# Editing an antibody against a bacterial ferredoxin

The starting design is an antibody Fv, a paired VH and VL, set against a ferredoxin from Pseudomonadota. All structures and binding effects described here are computed, and none has been measured.

Target sequence: MTTLTPESAQTTMTTMTVMPSGKSYEVATGTTLLKALQSVGEPIKSKCGGEAKCEACHVFVTSGRKTLSKIRPAENEKLDGMVGISSNSRLACQAVLGTEPITVELIA

Starting design: VH: QVQLVQSGAEVKKPGASVKVSCKASGYTFTGHDMNWVRQAPGQGLEWMGDIDPRIGYAQYDKKFQGRVTMTRDTSISTAYMELSRLRSDDTAVYYCAREYFEDDMPVGMDVWGQGTTVTVSS VL: DIQMTQSPSFLSASVGDRVTITCRASQGISKALAWYQQKPEKAPKRLIYAASNLASGVPSRFSGSGSGTEFTLTISSLQPEDFATYYCQQSYTNTLTFGQGTKLEIK

Co-folded model of the target and the binder:
């Protein structure tokens, strides 16, 4: 039995499943989806430095989308102007991981 | 009744740190973002950052990046803002403010704490 | 970051006057704008959200309009309790910003 000192800021982990690779990863909650994908070596790009100004980090969140941070108008408007979006679309640089598992589909 | 109650006034020396608390009541603490806004004497409102209390993720204005830490304790519905390496120009009133989301759209900071005066004097 | 510029910075007016304060965004923010009133030594109070919606409990003499980069707050008939400082604030991006404020004083 491990007694932890007052680490009330203890990092909570969640499961991120990535398609098409089919791999699952344990990633920290509170990180952006972009950083999580980069940290595990999945092929995700960002042209604008994560400022929601480009479409390079566009992904589909096919499971667990509501656990992610809320979409602000800038992200929503950027998505609305893009080709190939769906109701599951997010810009990975703007989406912050919550406590429940997610499935993310990368765009080839 | 939705209410944010902040900790009391602080007087600090340059180089010290200050940690201000903001206790929420009357709503689901984890359902809304908590913002920190400061106001120097005679000056305007300055957004410092926010925290999503559900997941503990904080974002900071780049002016404060590296000196500010925002945290929360969901068991007592309390948010915290800590500012380190204080300077005399950090003298200000520090507010917490809840940002309300209506139908997944932000509608501004609808509830504010009473403010905490932090004085940094040499 | 999106810069918010208010005009004028100071305004002197009489009770009963119609007052208009403008706020300009450095880029388009759609209708993601709120207006706040702040009296001396008090926390700000939200007046308007989403550019034009009146917050609960706010008198109908306050109104907001605008979209994109240009926004206005109008007080149709100024009352003694309206002498305060007014701020606009954008919520379009994750980095929120306030205008510099407009101080409304008694003439």
């Amino acid at each position: 039995m491990t007694t932890l000192t007052p680490e009330s800021a203890q990092t909570t982990m969640t499961t991120m499943t990535v398609m098409p690779s089919g791999k699952s990863y344990e990633v920290a909650t509170g990180t952006t989806l972009l950083k999580a994908l980069q940290s595990v070596g999945e092929p995700i790009k960002s042209k604008c430095g994560g400022e929601a100004k480009c479409e390079a980090c566009h992904v589909f969140v096919t499971s667990g989308r509501k656990t992610l941070s809320k979409i602000r108008p800038a992200e929503n408007e950027k998505l609305d102007g893009m080709v190939g979006i769906s109701s599951n679309s997010r810009l990975a640089c703007q989406a912050v991981l919550g406590t429940e598992p997610i499935t993310v589909e990368l765009i080839a | 009744q939705v209410q944010l109650v902040q900790s009391g006034a602080e007087v600090k020396k340059p180089g010290a740190s200050v940690k201000v608390s903001c206790k929420a009541s009357g709503y689901t603490f984890t359902g809304h973002d908590m913002n920190w806004v400061r106001q120097a004497p005679g000056q305007g409102l300055e957004w410092m950052g926010d925290i999503d209390p559900r997941i503990g993720y904080a974002q900071y204005d780049k002016k404060f990046q590296g000196r500010v830490t925002m945290t929360r304790d969901t068991s007592i519905s309390t948010a915290y803002m800590e500012l380190s390496r204080l300077r005399s120009d950090d003298t200000a009133v520090y507010y917490c403010a809840r940002e309300y989301f209506e139908d997944d759209m932000p509608v501004g900071m609808d509830v504010w704490g009473q403010g905490t005066t932090v004085t940094v004097s040499s | 970051d999106i810069q918010m510029t208010q005009s004028p910075s100071f305004l002197s007016a009489s009770v009963g006057d119609r007052v208009t304060i403008t706020c300009r965004a450095s880029q388009g923010i759609s209708k993601a704008l709120a207006w706040y009133q702040q009296k001396p030594e008090k926390a700000p109070k939200r007046l308007i959200y989403a550019a034009s919606n009146l917050a609960s409990g706010v008198p109908s003499r306050f109104s907001g309009s605008g979209s994109g980069t240009e926004f206005t707050l109008t007080i149709s008939s100024l009352q003694p309790e309206d002498f305060a400082t007014y701020y606009c604030q954008q919520s379009y991006t994750n980095t929120l910003t306030f205008g510099q404020g407009t101080k409304l004083e008694i003439k």

Residues are numbered sequentially along each chain, without an antibody numbering scheme. Binder residues carry a VH or VL label.

The Fv sits over a target loop running from Leu68 to Arg72 and the helical residues on either side. In CDR-H3, VH Glu99 forms a salt bridge with target Arg72, VH Phe101 rests against target Lys70, and VH Pro106 meets target Pro73. In CDR-H2, VH Arg54 hydrogen-bonds to the backbone of target Thr67, while VH Ile55 and VH Tyr57 cover a patch made of target Gly30, Val96 and Gly98.

In CDR-L3, VL Tyr92 lies along target Pro73, Ala74 and Glu77. The VL Ser91 backbone hydrogen-bonds to target Arg72, and VL Asn94 bonds to both target Arg72 and Gln94. From CDR-L1, VL Ser30 reaches target Glu77.

Each mutant is built on and compared with the best design so far, called the reference.

## 1. VL S30F

With VL S30F, predicted binding holds about steady. The serine's hydrogen bond to target Glu77 gives way to a phenyl ring lying against the same residue, and VL Ala32 gains contact with target Pro73. The added packing may roughly repay the lost polar bond. The starting design remains the reference.

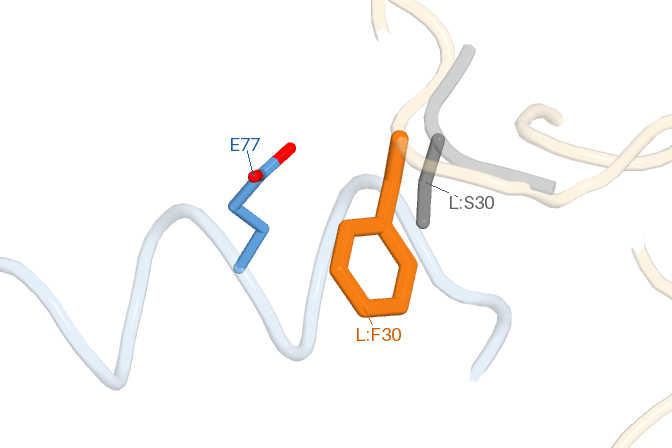
VL S30F beside target Glu77, with the old side chain in gray, the new one in orange and the target in blue. Dashes in these pictures mark polar contacts in a single prediction; the text counts only contacts that most of the models share.

## 2. VL L96P

Relative to the reference, VL L96P makes the Fv a poorer predicted binder. The leucine, in CDR-L3, only grazes target Arg72. The proline mutant cannot be placed on the target with confidence, so its contacts offer no explanation. Proline restricts the backbone and removes an amide hydrogen, which could distort the loop. Leucine stays.

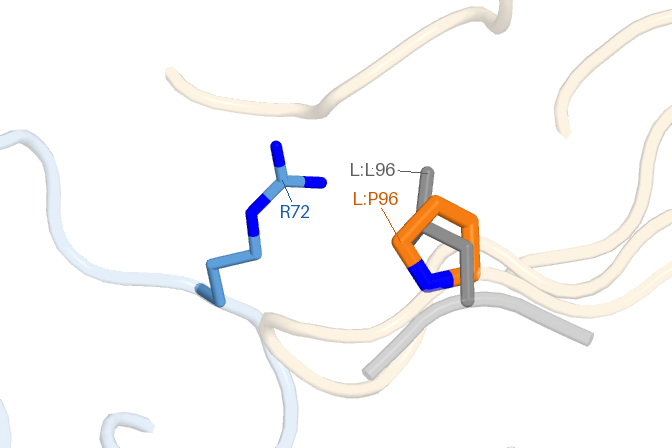
VL L96P shown with target Arg72.

## 3. VH F101W

The prediction for VH F101W is improved binding. Phenylalanine at this CDR-H3 position touches only target Lys70, whereas tryptophan spreads across target Lys70, Ile71 and Arg72. The pose shifts, and VH Asp33 gains a salt bridge with target Arg72.

Lysine and arginine have long carbon stems that can lie against a broad indole ring. The benefit plausibly comes from that wider contact, the new charge pair, or both. This mutant becomes the reference.

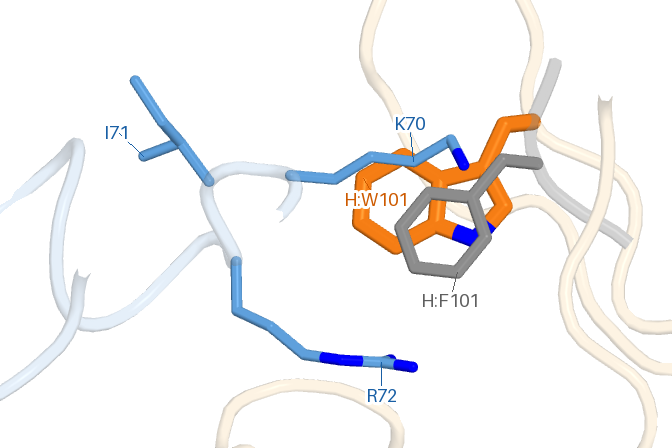
VH F101W with target Lys70, Ile71 and Arg72.

## 4. VH G56N

If you make VH G56N, computed binding goes up. Neither glycine nor asparagine holds a lasting contact with the target from this spot in CDR-H2, but neighbouring VH Ile55 now settles against target Ser69. The effect may be indirect, with asparagine favoring a loop shape that presents the isoleucine better. The edit is carried forward alongside VH F101W.

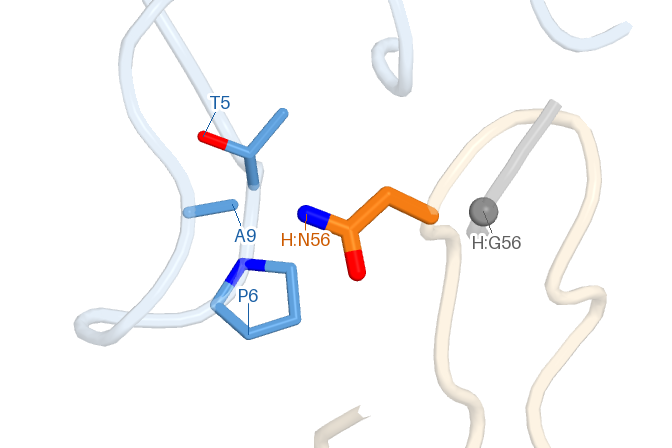
VH G56N, with target Thr5, Pro6 and Ala9 in view.

## 5. VL T93D

Trying VL T93D leaves binding about level, according to the model. Threonine and aspartate both just brush target Arg72 and Ala74. An acid near an arginine can be useful, but this one forms no salt bridge, perhaps because its place in CDR-L3 offers the wrong geometry. The reference keeps threonine.

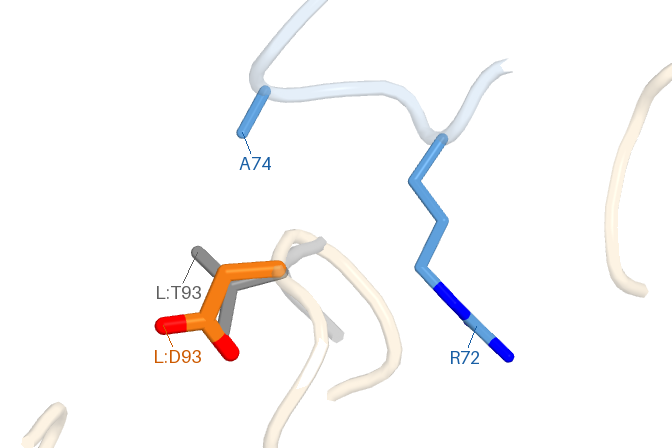
VL T93D alongside target Arg72 and Ala74.

## 6. VH G31D

Compared with the reference, VH G31D gives a better predicted binder. This CDR-H1 residue has only a glancing contact with target Lys70 before and after the edit, so direct contacts do not explain the gain. One possibility is longer-range attraction between the added negative charge and the target's basic loop. The edit joins VH G56N + F101W in the reference.

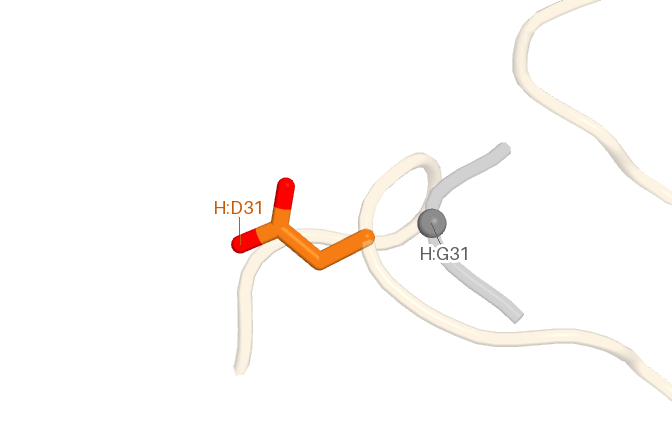
VH G31D, with no target residue near enough to be drawn.

## 7. VH R54Y

For VH R54Y, the model reports impaired binding. In the reference, the arginine hydrogen-bonds to the backbone of target Lys66, Thr67 and Leu68, despite sitting near the like charge of target Lys70. Tyrosine merely skims target Lys66, although VH Ile55 picks up contact with target Thr67.

Arginine can donate hydrogen bonds to several carbonyls at once, which a tyrosine hydroxyl cannot match. Those bonds appear to be worth more than relief from the repulsion. Arginine is retained.

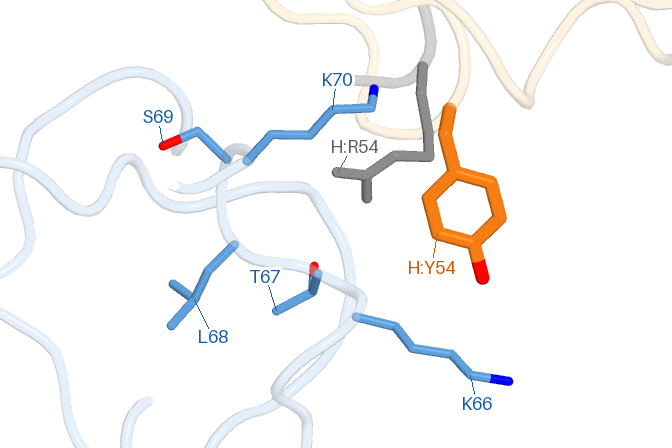
VH R54Y and the target stretch from Lys66 to Lys70.

## 8. VH M105N

Make VH M105N, and binding is expected to stay about where it is. The methionine in CDR-H3 makes marginal contact with target Pro73, and asparagine has no consistent partner. Trading a hydrophobic side chain for a shorter polar one probably matters little because neither does much at the interface. The edit is not kept.

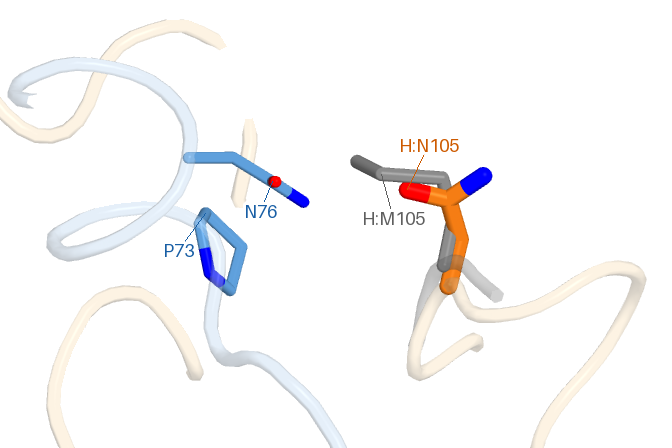
VH M105N with target Pro73 and Asn76.

## 9. VL N94L

With VL N94L, modelled binding drops. In the current reference, this CDR-L3 asparagine hydrogen-bonds to target Gln94. Leucine presses against target Arg72 and Gln94, but its side chain cannot make that bond. The two residues are similar in size, which suggests that this polar spot prefers a hydrogen-bonding partner to a greasy one. Asparagine stays.

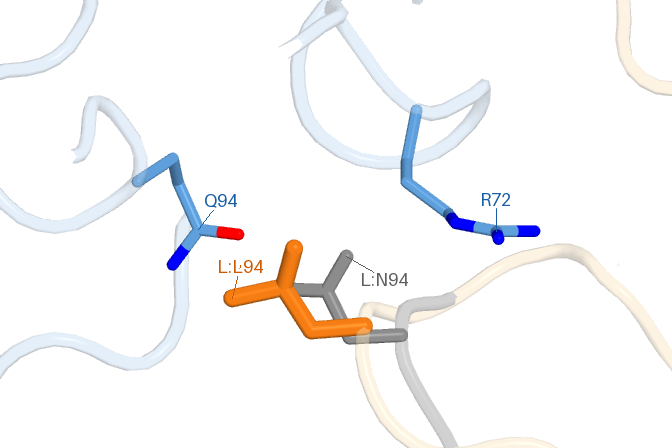
VL N94L next to target Arg72 and Gln94.

## 10. VL S91I

Against the reference, VL S91I yields a roughly equivalent binder in the prediction. The hydrogen bond to target Arg72 comes from the backbone here, and it survives the change of side chain.

Elsewhere, VH Pro106 and VL Asn94 gain packing against target Arg72, and the VL Thr93 backbone bonds to it. Meanwhile, VH Asp50 loses the salt bridge it makes to that arginine in the reference. VH Arg54 gives up its bond to target Lys66 but also escapes the nearby charge of target Lys70. These changes seem to cancel, and the reference is unchanged.

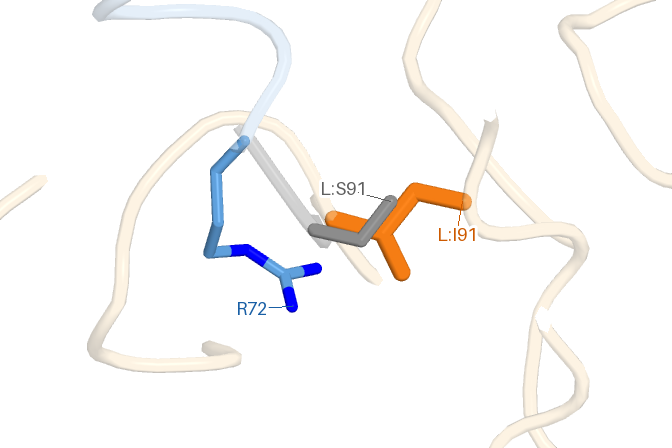
VL S91I beside target Arg72.

## 11. VH W101F

The computed result for VH W101F is weaker binding. Restoring phenylalanine shrinks the contact from target Lys70, Ile71 and Arg72 to Lys70 alone. VL Asn94 gains packing against target Arg72, but the VH Asp50 salt bridge disappears, as does the bond from VH Arg54 to target Lys66. The larger ring appears to matter even with the later edits in place, and tryptophan stays.

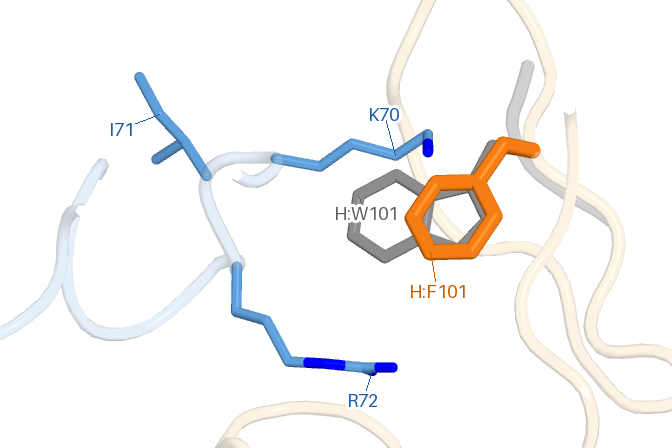
VH W101F with target Lys70, Ile71 and Arg72.

## 12. VH D31T

If you introduce VH D31T, predicted binding goes down. Where aspartate hardly reaches target Lys70, threonine makes a backbone hydrogen bond to it, and VH Arg54 no longer sits near that lysine's charge. However, salt bridges are lost between VH Asp52 and target Lys70, and between VH Asp50 and target Arg72.

Aspartate outperforms both glycine and threonine in the model, consistent with a role for negative charge even without a direct pairing. It remains in the reference.

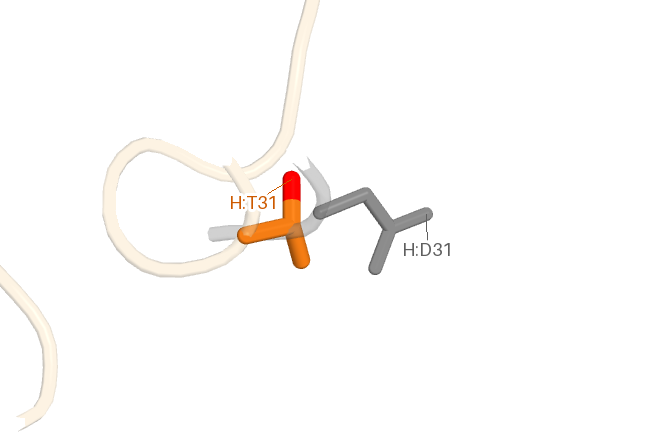
VH D31T, shown without any target residues.

## 13. VL A32R

Trying VL A32R lowers binding, according to the model. Both side chains contact target Pro73 from CDR-L1. VH Pro106 gains contact with target Arg72, VH Asp50 loses its salt bridge, and VH Arg54 is no longer close to target Lys70.

Those same shifts occur with VL S91I at no net cost, so they do not settle the cause. A bulky cation may simply be a poor fit next to the target's proline and basic loop. Alanine is kept.

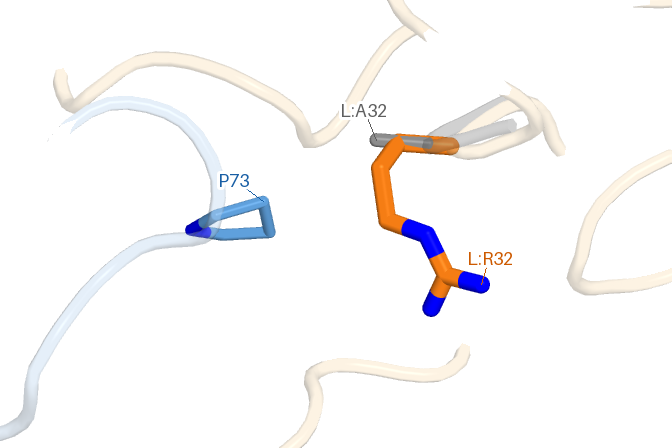
VL A32R alongside target Pro73.

## 14. VL Y92K

Relative to the reference, VL Y92K makes a far poorer predicted binder. Tyrosine lies across target Pro73, Ala74 and Glu77, hydrogen-bonds to the glutamate, and pairs backbone to backbone with the alanine. Lysine keeps the proline and alanine contacts, including the backbone bond, but exchanges the packing and hydrogen bond at the glutamate for a salt bridge.

The pose also shifts, parting VH Asp50 from target Arg72 and VH Arg54 from target Lys70. The rigid ring probably helps seat the Fv against this helix in a way that a flexible lysine cannot, even with a matching charge. Tyrosine stays.

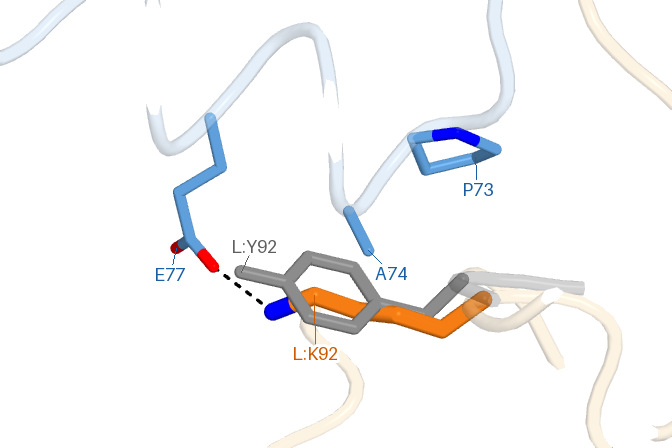
VL Y92K with target Pro73, Ala74 and Glu77.

## 15. VH D52Y

The model's verdict on VH D52Y is impaired binding. The CDR-H2 aspartate forms a salt bridge with target Lys70, while tyrosine leans on target Ser69 and Lys70. VH Asp31 gains a backbone hydrogen bond to the lysine, but VH Asp33 loses its salt bridge to it, and VH Arg54 lets go of target Lys66 and Leu68. The likely cost is a missing charge together with bulk that disturbs the surrounding polar network. The edit is dropped.

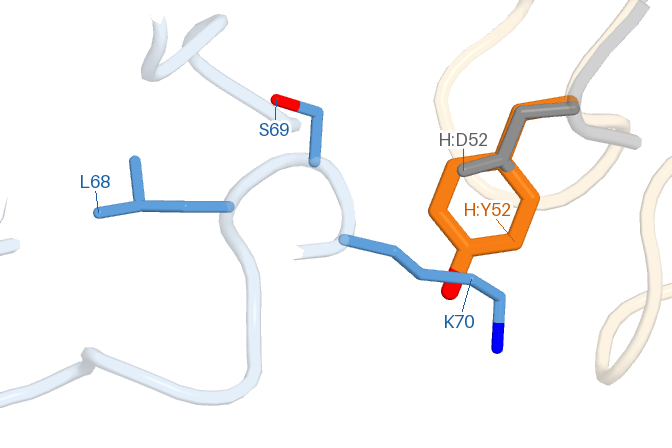
VH D52Y with target Leu68, Ser69 and Lys70.

## The final design

The best design is VH G31D + G56N + F101W, with VL unchanged. It is predicted to bind far better than the starting design, and its modelled interface carries moderate confidence.

Final sequence: VH: QVQLVQSGAEVKKPGASVKVSCKASGYTFTDHDMNWVRQAPGQGLEWMGDIDPRINYAQYDKKFQGRVTMTRDTSISTAYMELSRLRSDDTAVYYCAREYWEDDMPVGMDVWGQGTTVTVSS VL: DIQMTQSPSFLSASVGDRVTITCRASQGISKALAWYQQKPEKAPKRLIYAASNLASGVPSRFSGSGSGTEFTLTISSLQPEDFATYYCQQSYTNTLTFGQGTKLEIK

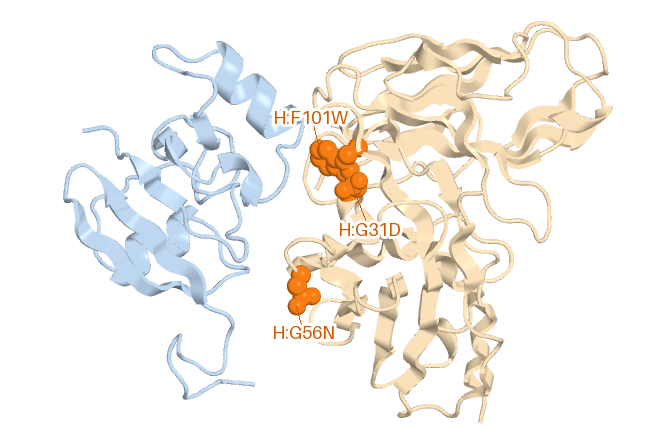
The whole final complex, with the target in pale blue, the binder in pale orange and the side chains that differ from the start as orange spheres.

## What this target wants from a binder

The predictions favor acids around target Lys70 and Arg72. VH Asp52 pairs with the lysine, VH Asp50 and VH Glu99 with the arginine, and VH Asp33 with both. They also favor large aromatic rings at VH Trp101, across the basic loop, and VL Tyr92, against the adjoining helix.

Around that core, the model prefers hydrogen-bonding side chains: VH Arg54 for the target backbone from Lys66 to Leu68, and VL Asn94 for target Gln94. VH Asp31 and VH Asn56 seem to help indirectly. VH Ile55, Tyr57 and Pro106 supply further packing, though no mutant tests them. VL positions 30, 91 and 93 and VH position 105 tolerate the substitutions tried, without clear gain.

The predictions argue against proline at VL 96, arginine at VL 32 and a smaller ring at VH 101. They also disfavor trading the polar side chains at VH 52, VH 54 or VL 94 for aromatic or hydrophobic bulk and, most strongly, giving up the VL Tyr92 ring for a lysine salt bridge.